Reading an antibody interface one side chain at a time

The surface this antibody Fv covers on its target, a Streptomyces MDMPI C-terminal domain-containing protein, is a patchwork of loops, strands and helix segments. It mixes glutamates and a lysine with glycines, prolines and other nonpolar residues.

Target sequence: MPESGHTWQKAFKGEPIEAAHVRLWTRGRVKHLDAPLIADELFVAVLGSGAEVIEMTLSTAGKRIRLTASGPEPLPLINSHGPGWMLVSGLADRVGLTTDECGLWAQLGTVR

Starting design: VH: QVQLVQSGAEVKKPGASVKVSCKASGYTSTYYRIHWVRQAPGQGLEWMGRIAFKFGDTKYAPRLQDRVTMTRDTSTSTVYMELSSLRSEDTAVYYCARSFSGPMGYWGQGTTVTVSS VL: DVVMTQSPLSLPVTLGQPASISCKSSQSVQLGNGPNLLNWFQQRPGQSPRRLIYWASSRDSGVPDRFSGSGSGTDFTLKISRVEAEDVGVYYCMQSAHFPVTFGQGTRLEIK

Backbone model:
Amino acid sequence: MPESGHTWQKAFKGEPIEAAHVRLWTRGRVKHLDAPLIADELFVAVLGSGAEVIEMTLSTAGKRIRLTASGPEPLPLINSHGPGWMLVSGLADRVGLTTDECGLWAQLGTVR
Amino acid sequence: QVQLVQSGAEVKKPGASVKVSCKASGYTSTYYRIHWVRQAPGQGLEWMGRIAFKFGDTKYAPRLQDRVTMTRDTSTSTVYMELSSLRSEDTAVYYCARSFSGPMGYWGQGTTVTVSS
Amino acid sequence: DVVMTQSPLSLPVTLGQPASISCKSSQSVQLGNGPNLLNWFQQRPGQSPRRLIYWASSRDSGVPDRFSGSGSGTDFTLKISRVEAEDVGVYYCMQSAHFPVTFGQGTRLEIK
Repeated sequence: MPESGHTWQKAFKGEPIEAAHVRLWTRGRVKHLDAPLIADELFVAVLGSGAEVIEMTLSTAGKRIRLTASGPEPLPLINSHGPGWMLVSGLADRVGLTTDECGLWAQLGTVR
Repeated sequence: QVQLVQSGAEVKKPGASVKVSCKASGYTSTYYRIHWVRQAPGQGLEWMGRIAFKFGDTKYAPRLQDRVTMTRDTSTSTVYMELSSLRSEDTAVYYCARSFSGPMGYWGQGTTVTVSS
Repeated sequence: DVVMTQSPLSLPVTLGQPASISCKSSQSVQLGNGPNLLNWFQQRPGQSPRRLIYWASSRDSGVPDRFSGSGSGTDFTLKISRVEAEDVGVYYCMQSAHFPVTFGQGTRLEIK
């Protein structure tokens, strides 16, 4: 059976107050209990570069969820090693940099 | 209220360096960039570069990258722009501008730098 | 570098009449499928620049609603519905989608 899936994208201002809007945006779209926290932490990790705009992408395929936070410039590696990133790495099944290195992603809902 | 206060006017000779400061107040976040923009007399705006305040990473306009350095002091919420090997065409008003809801949402008052023999 | 071309460069306007300023970029300034990273600034005589518009059409707090921005991709317009005496100055567009950040040449608005 082919898996159904959806993709949502939204740009947020690169400001700390927007993290709550990212959580609400995520909560309104998927039921995974960790997804809003993971989205928040991805957003904050990119925000650490001072990015003036951050695009959030949320994709589903069956039970699999992928969250991505991206800015318009490649990220310094230090953004992927802070305390929030450690939390995401512990909660998500997989994490990484996007191919263009402008964003960070996390994948959840995979078996186990 | 966010304010950006820059250091005072400077007169320099060709070949010297100038260091302009930009102190941010009225805001406790460290998640912002400071851009530097200059304007020669009667001319338009030229982007010089920016510094991300939290980690100090920089990007410089390619035309200036060999002569410009930007630094920050987290303890005083101050950013510095240093331009070396000054020439007469570097005579300009130098502005710092802080990100807020996008780039350059708040601007400093400007610092006049005059380069003359 | 992305070239930002403004027209007209000089704009004499009768008080109370509308004004329109064009800005064209040599490359798209849209972030993915999200916002256009196009900004408008006003510089009154003897003052620092002031941002009026971000994301092509979002008005900053305290900017009168007679100012509006529109456009997408490479073609953008700033409109003033009824020019007032305090609108005298130079207007700049700026893209922040591509490195390096670049400004238009400026449009000088004057009252006839």

Every structure and binding outcome here is computed, not measured. Binder residues are marked VH or VL, unmarked residues belong to the target, and numbering runs sequentially along each chain. Each candidate makes one replacement in the running best and is compared with it.

The first candidate is VL Y54R, at a framework tyrosine that lies against Lys13 and hydrogen-bonds to it. With this replacement, predicted affinity falls sharply. No reliable bound arrangement emerges, but an arginine beside Lys13 would plausibly repel it.

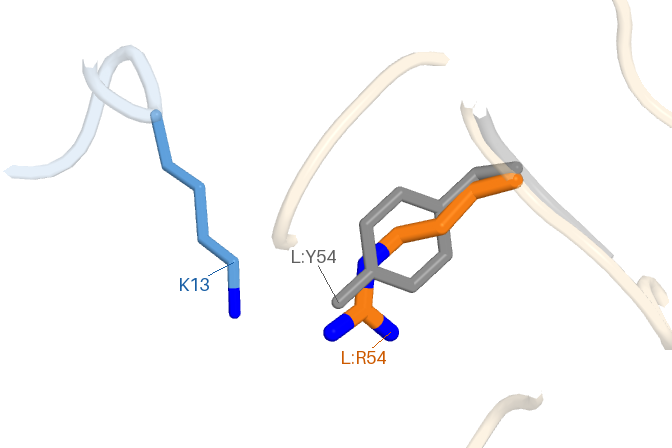
VL Y54R overlaid on the earlier pose near Lys13, with the old side chain gray, the new one orange and target residues blue. Each close-up shows one of several predicted models, with close polar atoms joined by dashes; a bond that most other predictions lack is treated as absent in the text.

VL G32R changes a CDR-L1 glycine with no lasting target contact. Predicted affinity goes up, and this becomes the running best. The arginine forms a salt bridge with Glu55 and a hydrogen bond to the Gly71 backbone, probably adding an anchor that glycine cannot supply.

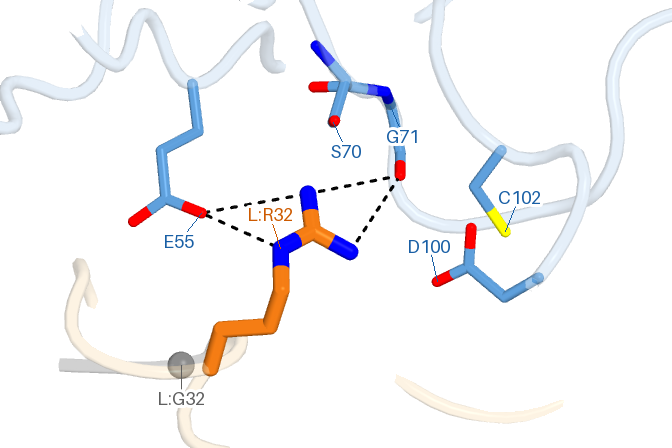
VL G32R with Glu55, Gly71 and Asp100.

VH D57L replaces a CDR-H2 aspartate resting against Pro76. It renders the binder more potent in the prediction and is carried forward. Leucine nestles against Ser49 and Ile78, a spot that seems to suit a nonpolar group. Meanwhile VH Arg33 shifts from Glu73 toward Glu52 and Gly14, and VH Ser99 gains a hydrogen bond to Glu52.

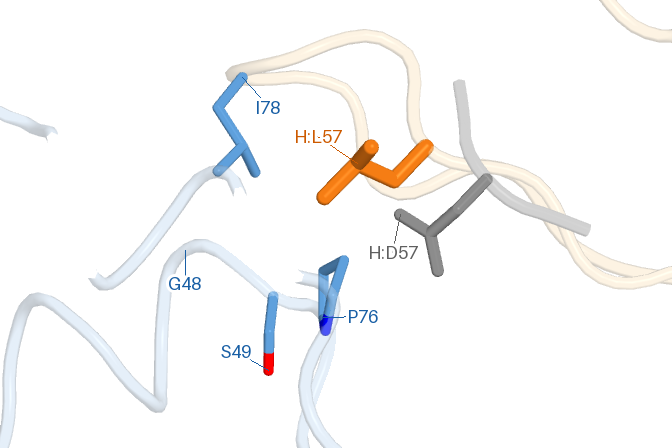
VH D57L with Ser49, Pro76 and Ile78.

VH R33S alters that CDR-H1 arginine, which now pairs with Glu15 and Glu52, touches Gly50 and hydrogen-bonds to the Gly14 backbone. Here's the takeaway: modelled binding deteriorates. Serine bonds to the Gly50 backbone, apparently too little to repay the lost salt bridges.

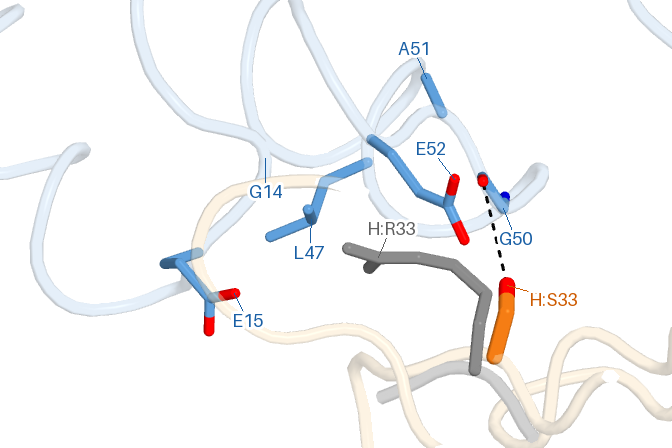
VH R33S with Gly14, Glu15, Gly50 and Glu52.

VH H35R swaps a CDR-H1 histidine that hydrogen-bonds to Glu52. It makes predicted binding much weaker. The new arginine forms a salt bridge with Glu52, but VH Arg33 loses its own, and VH Ser99 loses its hydrogen bond. The newcomer may displace better-placed partners.

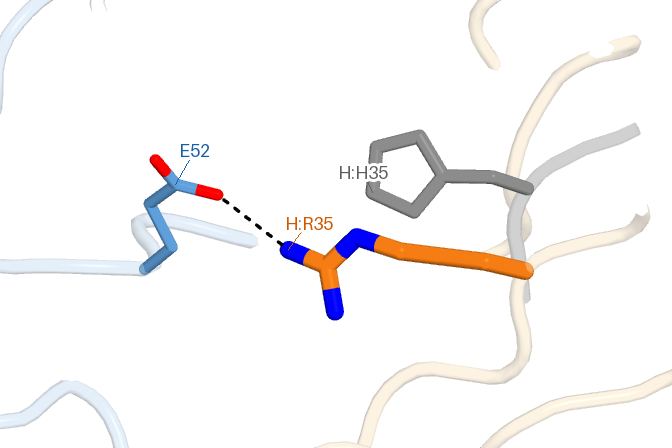
VH H35R with Glu52.

VH S99I changes Glu52's hydrogen-bonding partner in CDR-H3. With isoleucine there, computed affinity drops steeply. The new residue makes no stable contact, VH Ser101 loses contacts with Lys13 and Glu15, and VH Pro103 leaves Glu52. A branched side chain probably distorts the loop.

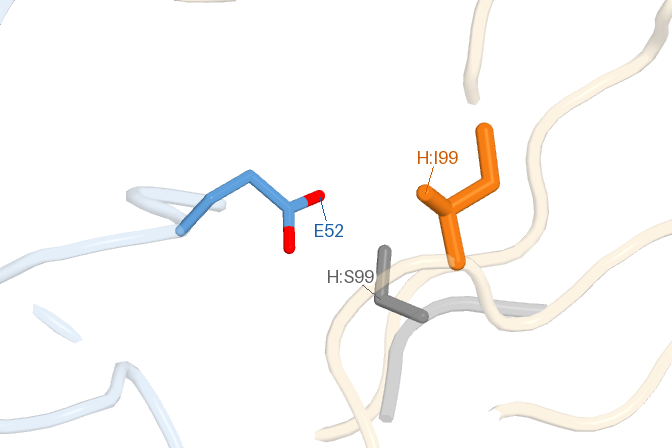
VH S99I with Glu52.

VH R33L returns to the arginine linking Gly14, Glu15 and Glu52. Predicted affinity for this variant goes far down. Leucine sits against Gly50 and Glu52 but makes no polar bonds, suggesting that bulk cannot stand in for charge here.

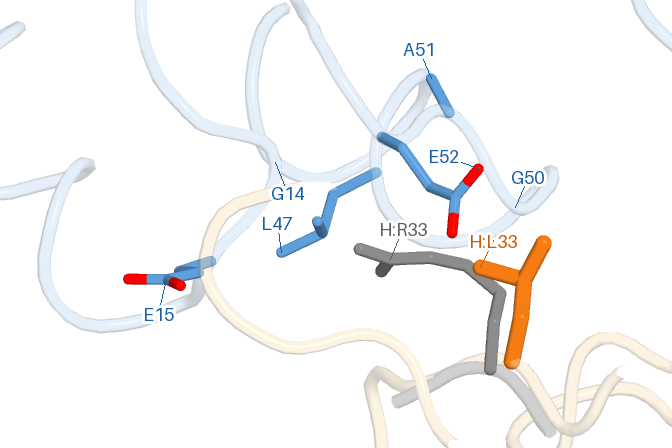
VH R33L with Gly14, Glu15, Gly50 and Glu52.

VH L57A shortens the leucine lying against Ser49 and Ile78. It renders the binder far less potent in the model. Alanine only grazes Ser49 and Pro76, and Glu52 loses its bonds to VH Arg33, VH His35 and VH Ser99. The leucine may help seat VH for those interactions.

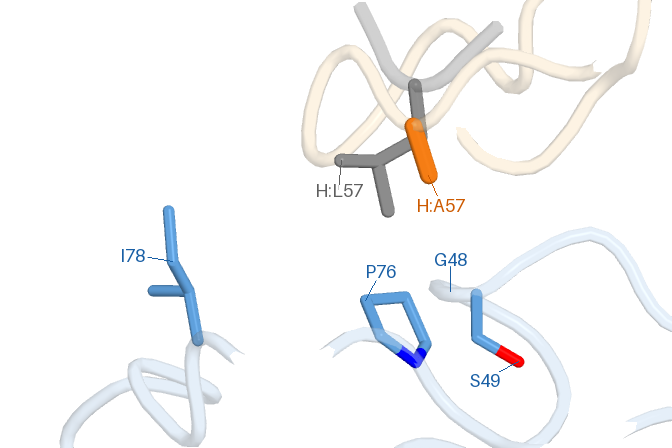
VH L57A with Ser49, Pro76 and Ile78.

VH R50N replaces a CDR-H2 arginine that at this stage only brushes Ser49, Gly50 and Glu73. The upshot is that predicted binding worsens. Asparagine has no persistent contact, and VH Arg33 swings from Gly14 back toward Glu73. Perhaps the charge on VH Arg50 frees VH Arg33 to bind elsewhere.

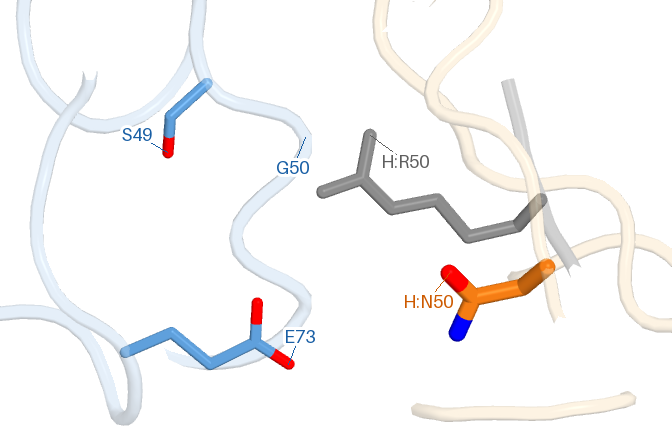
VH R50N with Ser49, Gly50 and Glu73.

VH F100S changes a CDR-H3 phenylalanine that skims Glu15. It makes computed binding much weaker. Serine skims Glu15 too, while VH Ser99 loses its bond to Glu52 and VL Trp55 leaves Ala11. Any effect looks indirect, and the contacts hardly explain its size.

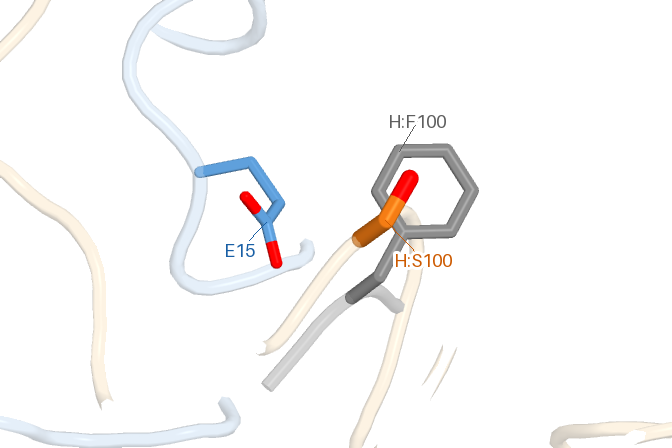
VH F100S with Glu15.

VL R32K exchanges the arginine that currently pairs with Glu55 and Asp100 and bonds to the Gly71 backbone. With lysine, expected affinity falls. It scarcely reaches Glu55, and bonds from VH to Glu52 also lapse. Arginine's longer reach and broad hydrogen-bonding head probably matter as well as its charge.

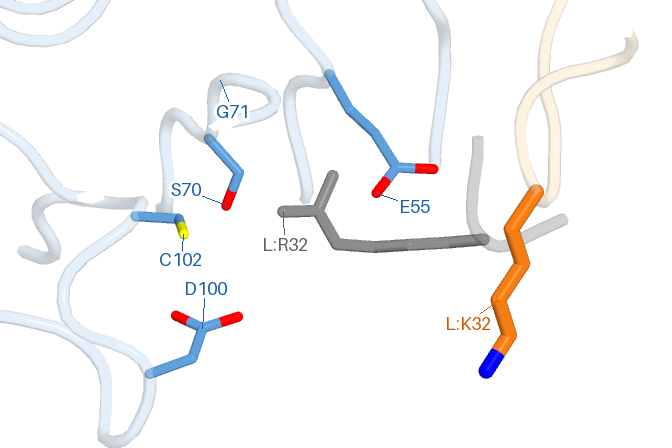
VL R32K with Glu55, Gly71 and Asp100.

VL V101Y replaces a CDR-L3 valine that has no regular contact with the target. Predicted affinity goes up, making this the running best. Tyrosine only brushes Glu52, while VL Phe99 settles against Glu73 and VH Lys59 gives up its salt bridge there. The ring may help by repositioning its neighbors.

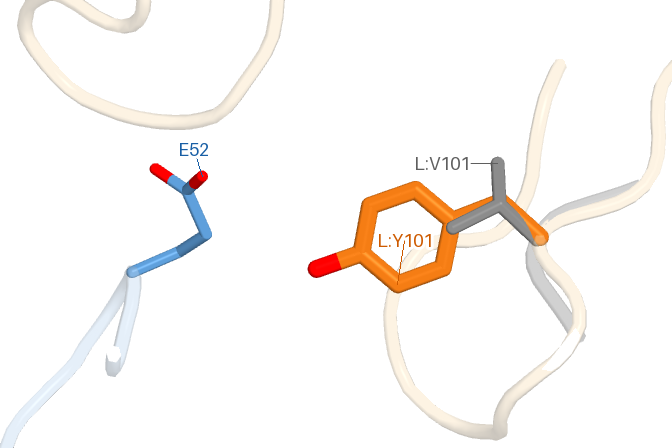
VL V101Y with Glu52.

VH F100S comes up again in this new background, where the phenylalanine still skims Glu15. It leaves the binder about equally potent in the prediction and is not kept. Serine makes the same faint contact, and VH Arg33 loses its salt bridge to Glu15. The contrast with the earlier result suggests that the cost of a replacement depends on its surroundings.

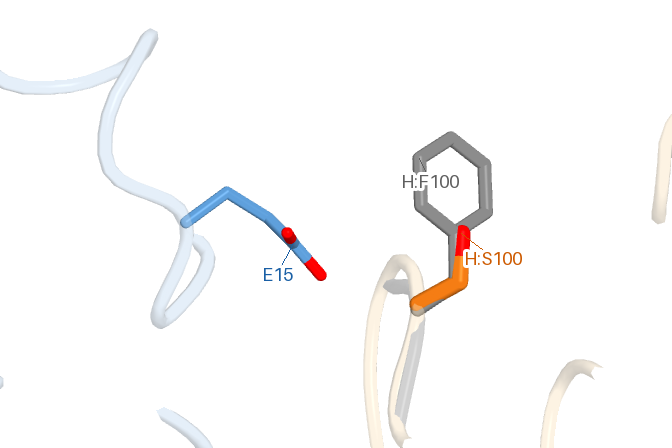
VH F100S with Glu15.

VH R33T puts threonine in place of the arginine bonded to Gly14, Glu15 and Glu52. The takeaway is that modelled binding deteriorates. Like serine, threonine bonds only to the Gly50 backbone. All three replacements here also cost VH Ser99 its bond to Glu52, so the arginine likely organizes this cluster.

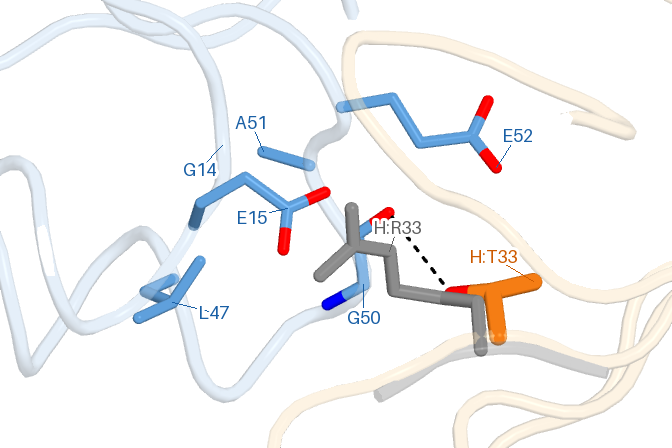
VH R33T with Gly14, Glu15, Gly50 and Glu52.

VL L37M changes a CDR-L1 leucine that leans on Val53. It makes predicted binding weaker. Methionine still touches Val53, so the contacts do not explain the drop, though a more flexible side chain may cost more to hold still.

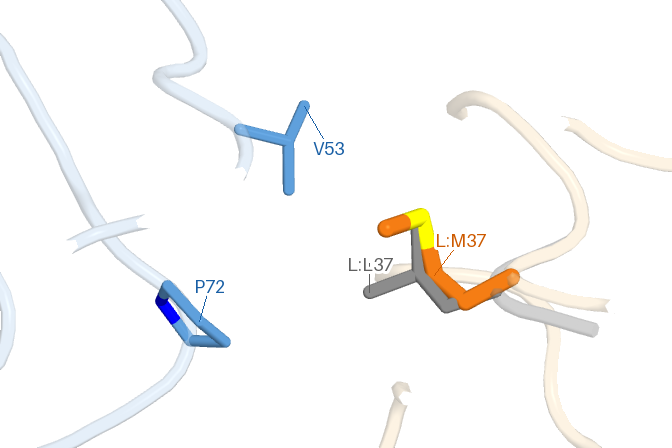
VL L37M with Val53 and Pro72.

VH S101R replaces a CDR-H3 serine that touches and hydrogen-bonds to Lys13 while its backbone bonds to Glu15. With arginine, computed affinity falls sharply. The model finds no dependable placement for the binder, and crowding and repulsion beside Lys13 are plausible causes.

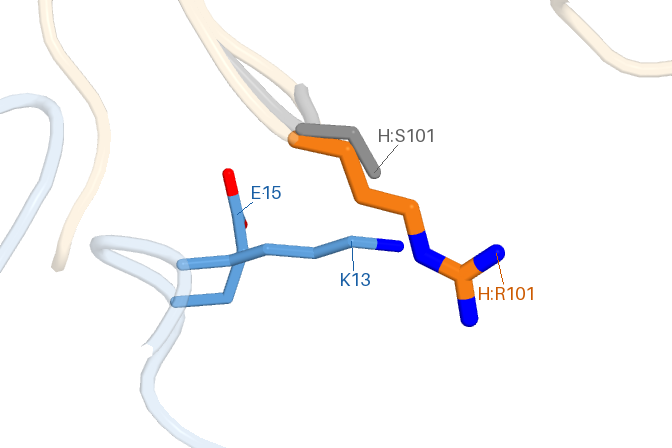
VH S101R overlaid on the earlier pose near Lys13 and Glu15.

VL Y101K swaps the CDR-L3 tyrosine at the edge of Glu52. Predicted affinity goes down. The new lysine and VH Lys59 both form salt bridges with Glu73, but VL Phe99 comes away from it. That phenylalanine contact is also missing with valine at VL 101, hinting that it is worth more here than extra charge pairs.

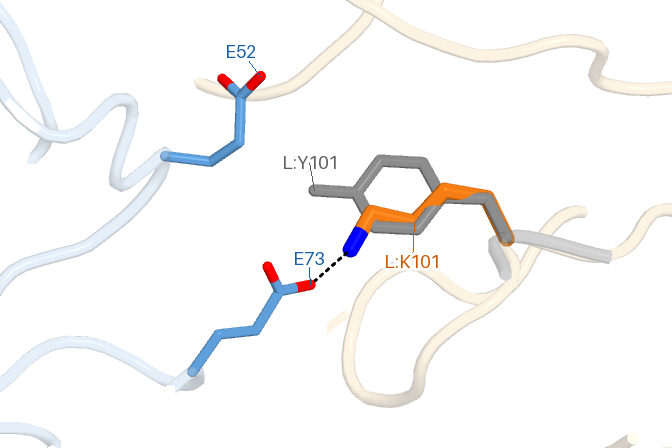
VL Y101K with Glu52 and Glu73.

The best design overall carries VL G32R, VH D57L and VL V101Y, and is predicted to bind far better than the start, with a confidently modelled interface.

Final design: VH: QVQLVQSGAEVKKPGASVKVSCKASGYTSTYYRIHWVRQAPGQGLEWMGRIAFKFGLTKYAPRLQDRVTMTRDTSTSTVYMELSSLRSEDTAVYYCARSFSGPMGYWGQGTTVTVSS VL: DVVMTQSPLSLPVTLGQPASISCKSSQSVQLRNGPNLLNWFQQRPGQSPRRLIYWASSRDSGVPDRFSGSGSGTDFTLKISRVEAEDVGVYYCMQSAHFPYTFGQGTRLEIK

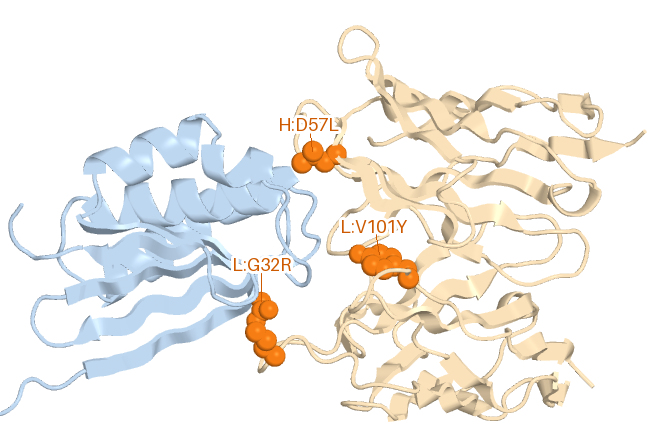
The final complex, with the target pale blue, the binder pale orange and side chains that differ from the start as orange spheres.

The predictions favor a binder that meets this target's glutamates with precisely placed partners. Arginine at VH 33 spans Glu15 and Glu52, with compact hydrogen-bonding residues, VH His35 and VH Ser99, also holding Glu52. Arginine at VL 32 takes Glu55, and VH Arg50 is worth keeping. Lys13 is best met by neutral, polar side chains, VL Tyr54 and VH Ser101.

Around that polar center, the predictions favor substantial nonpolar or aromatic groups: leucine at VH 57 by Ser49 and Pro76, leucine at VL 37 on Val53, and tyrosine at VL 101. VH Tyr31 and VL Trp55 also make broad contacts, though neither is varied here. The things to avoid are positive charge beside Lys13, bulkier residues at VH 35 and VH 99, shortening the anchoring side chains, and adding salt bridges at the expense of existing contacts.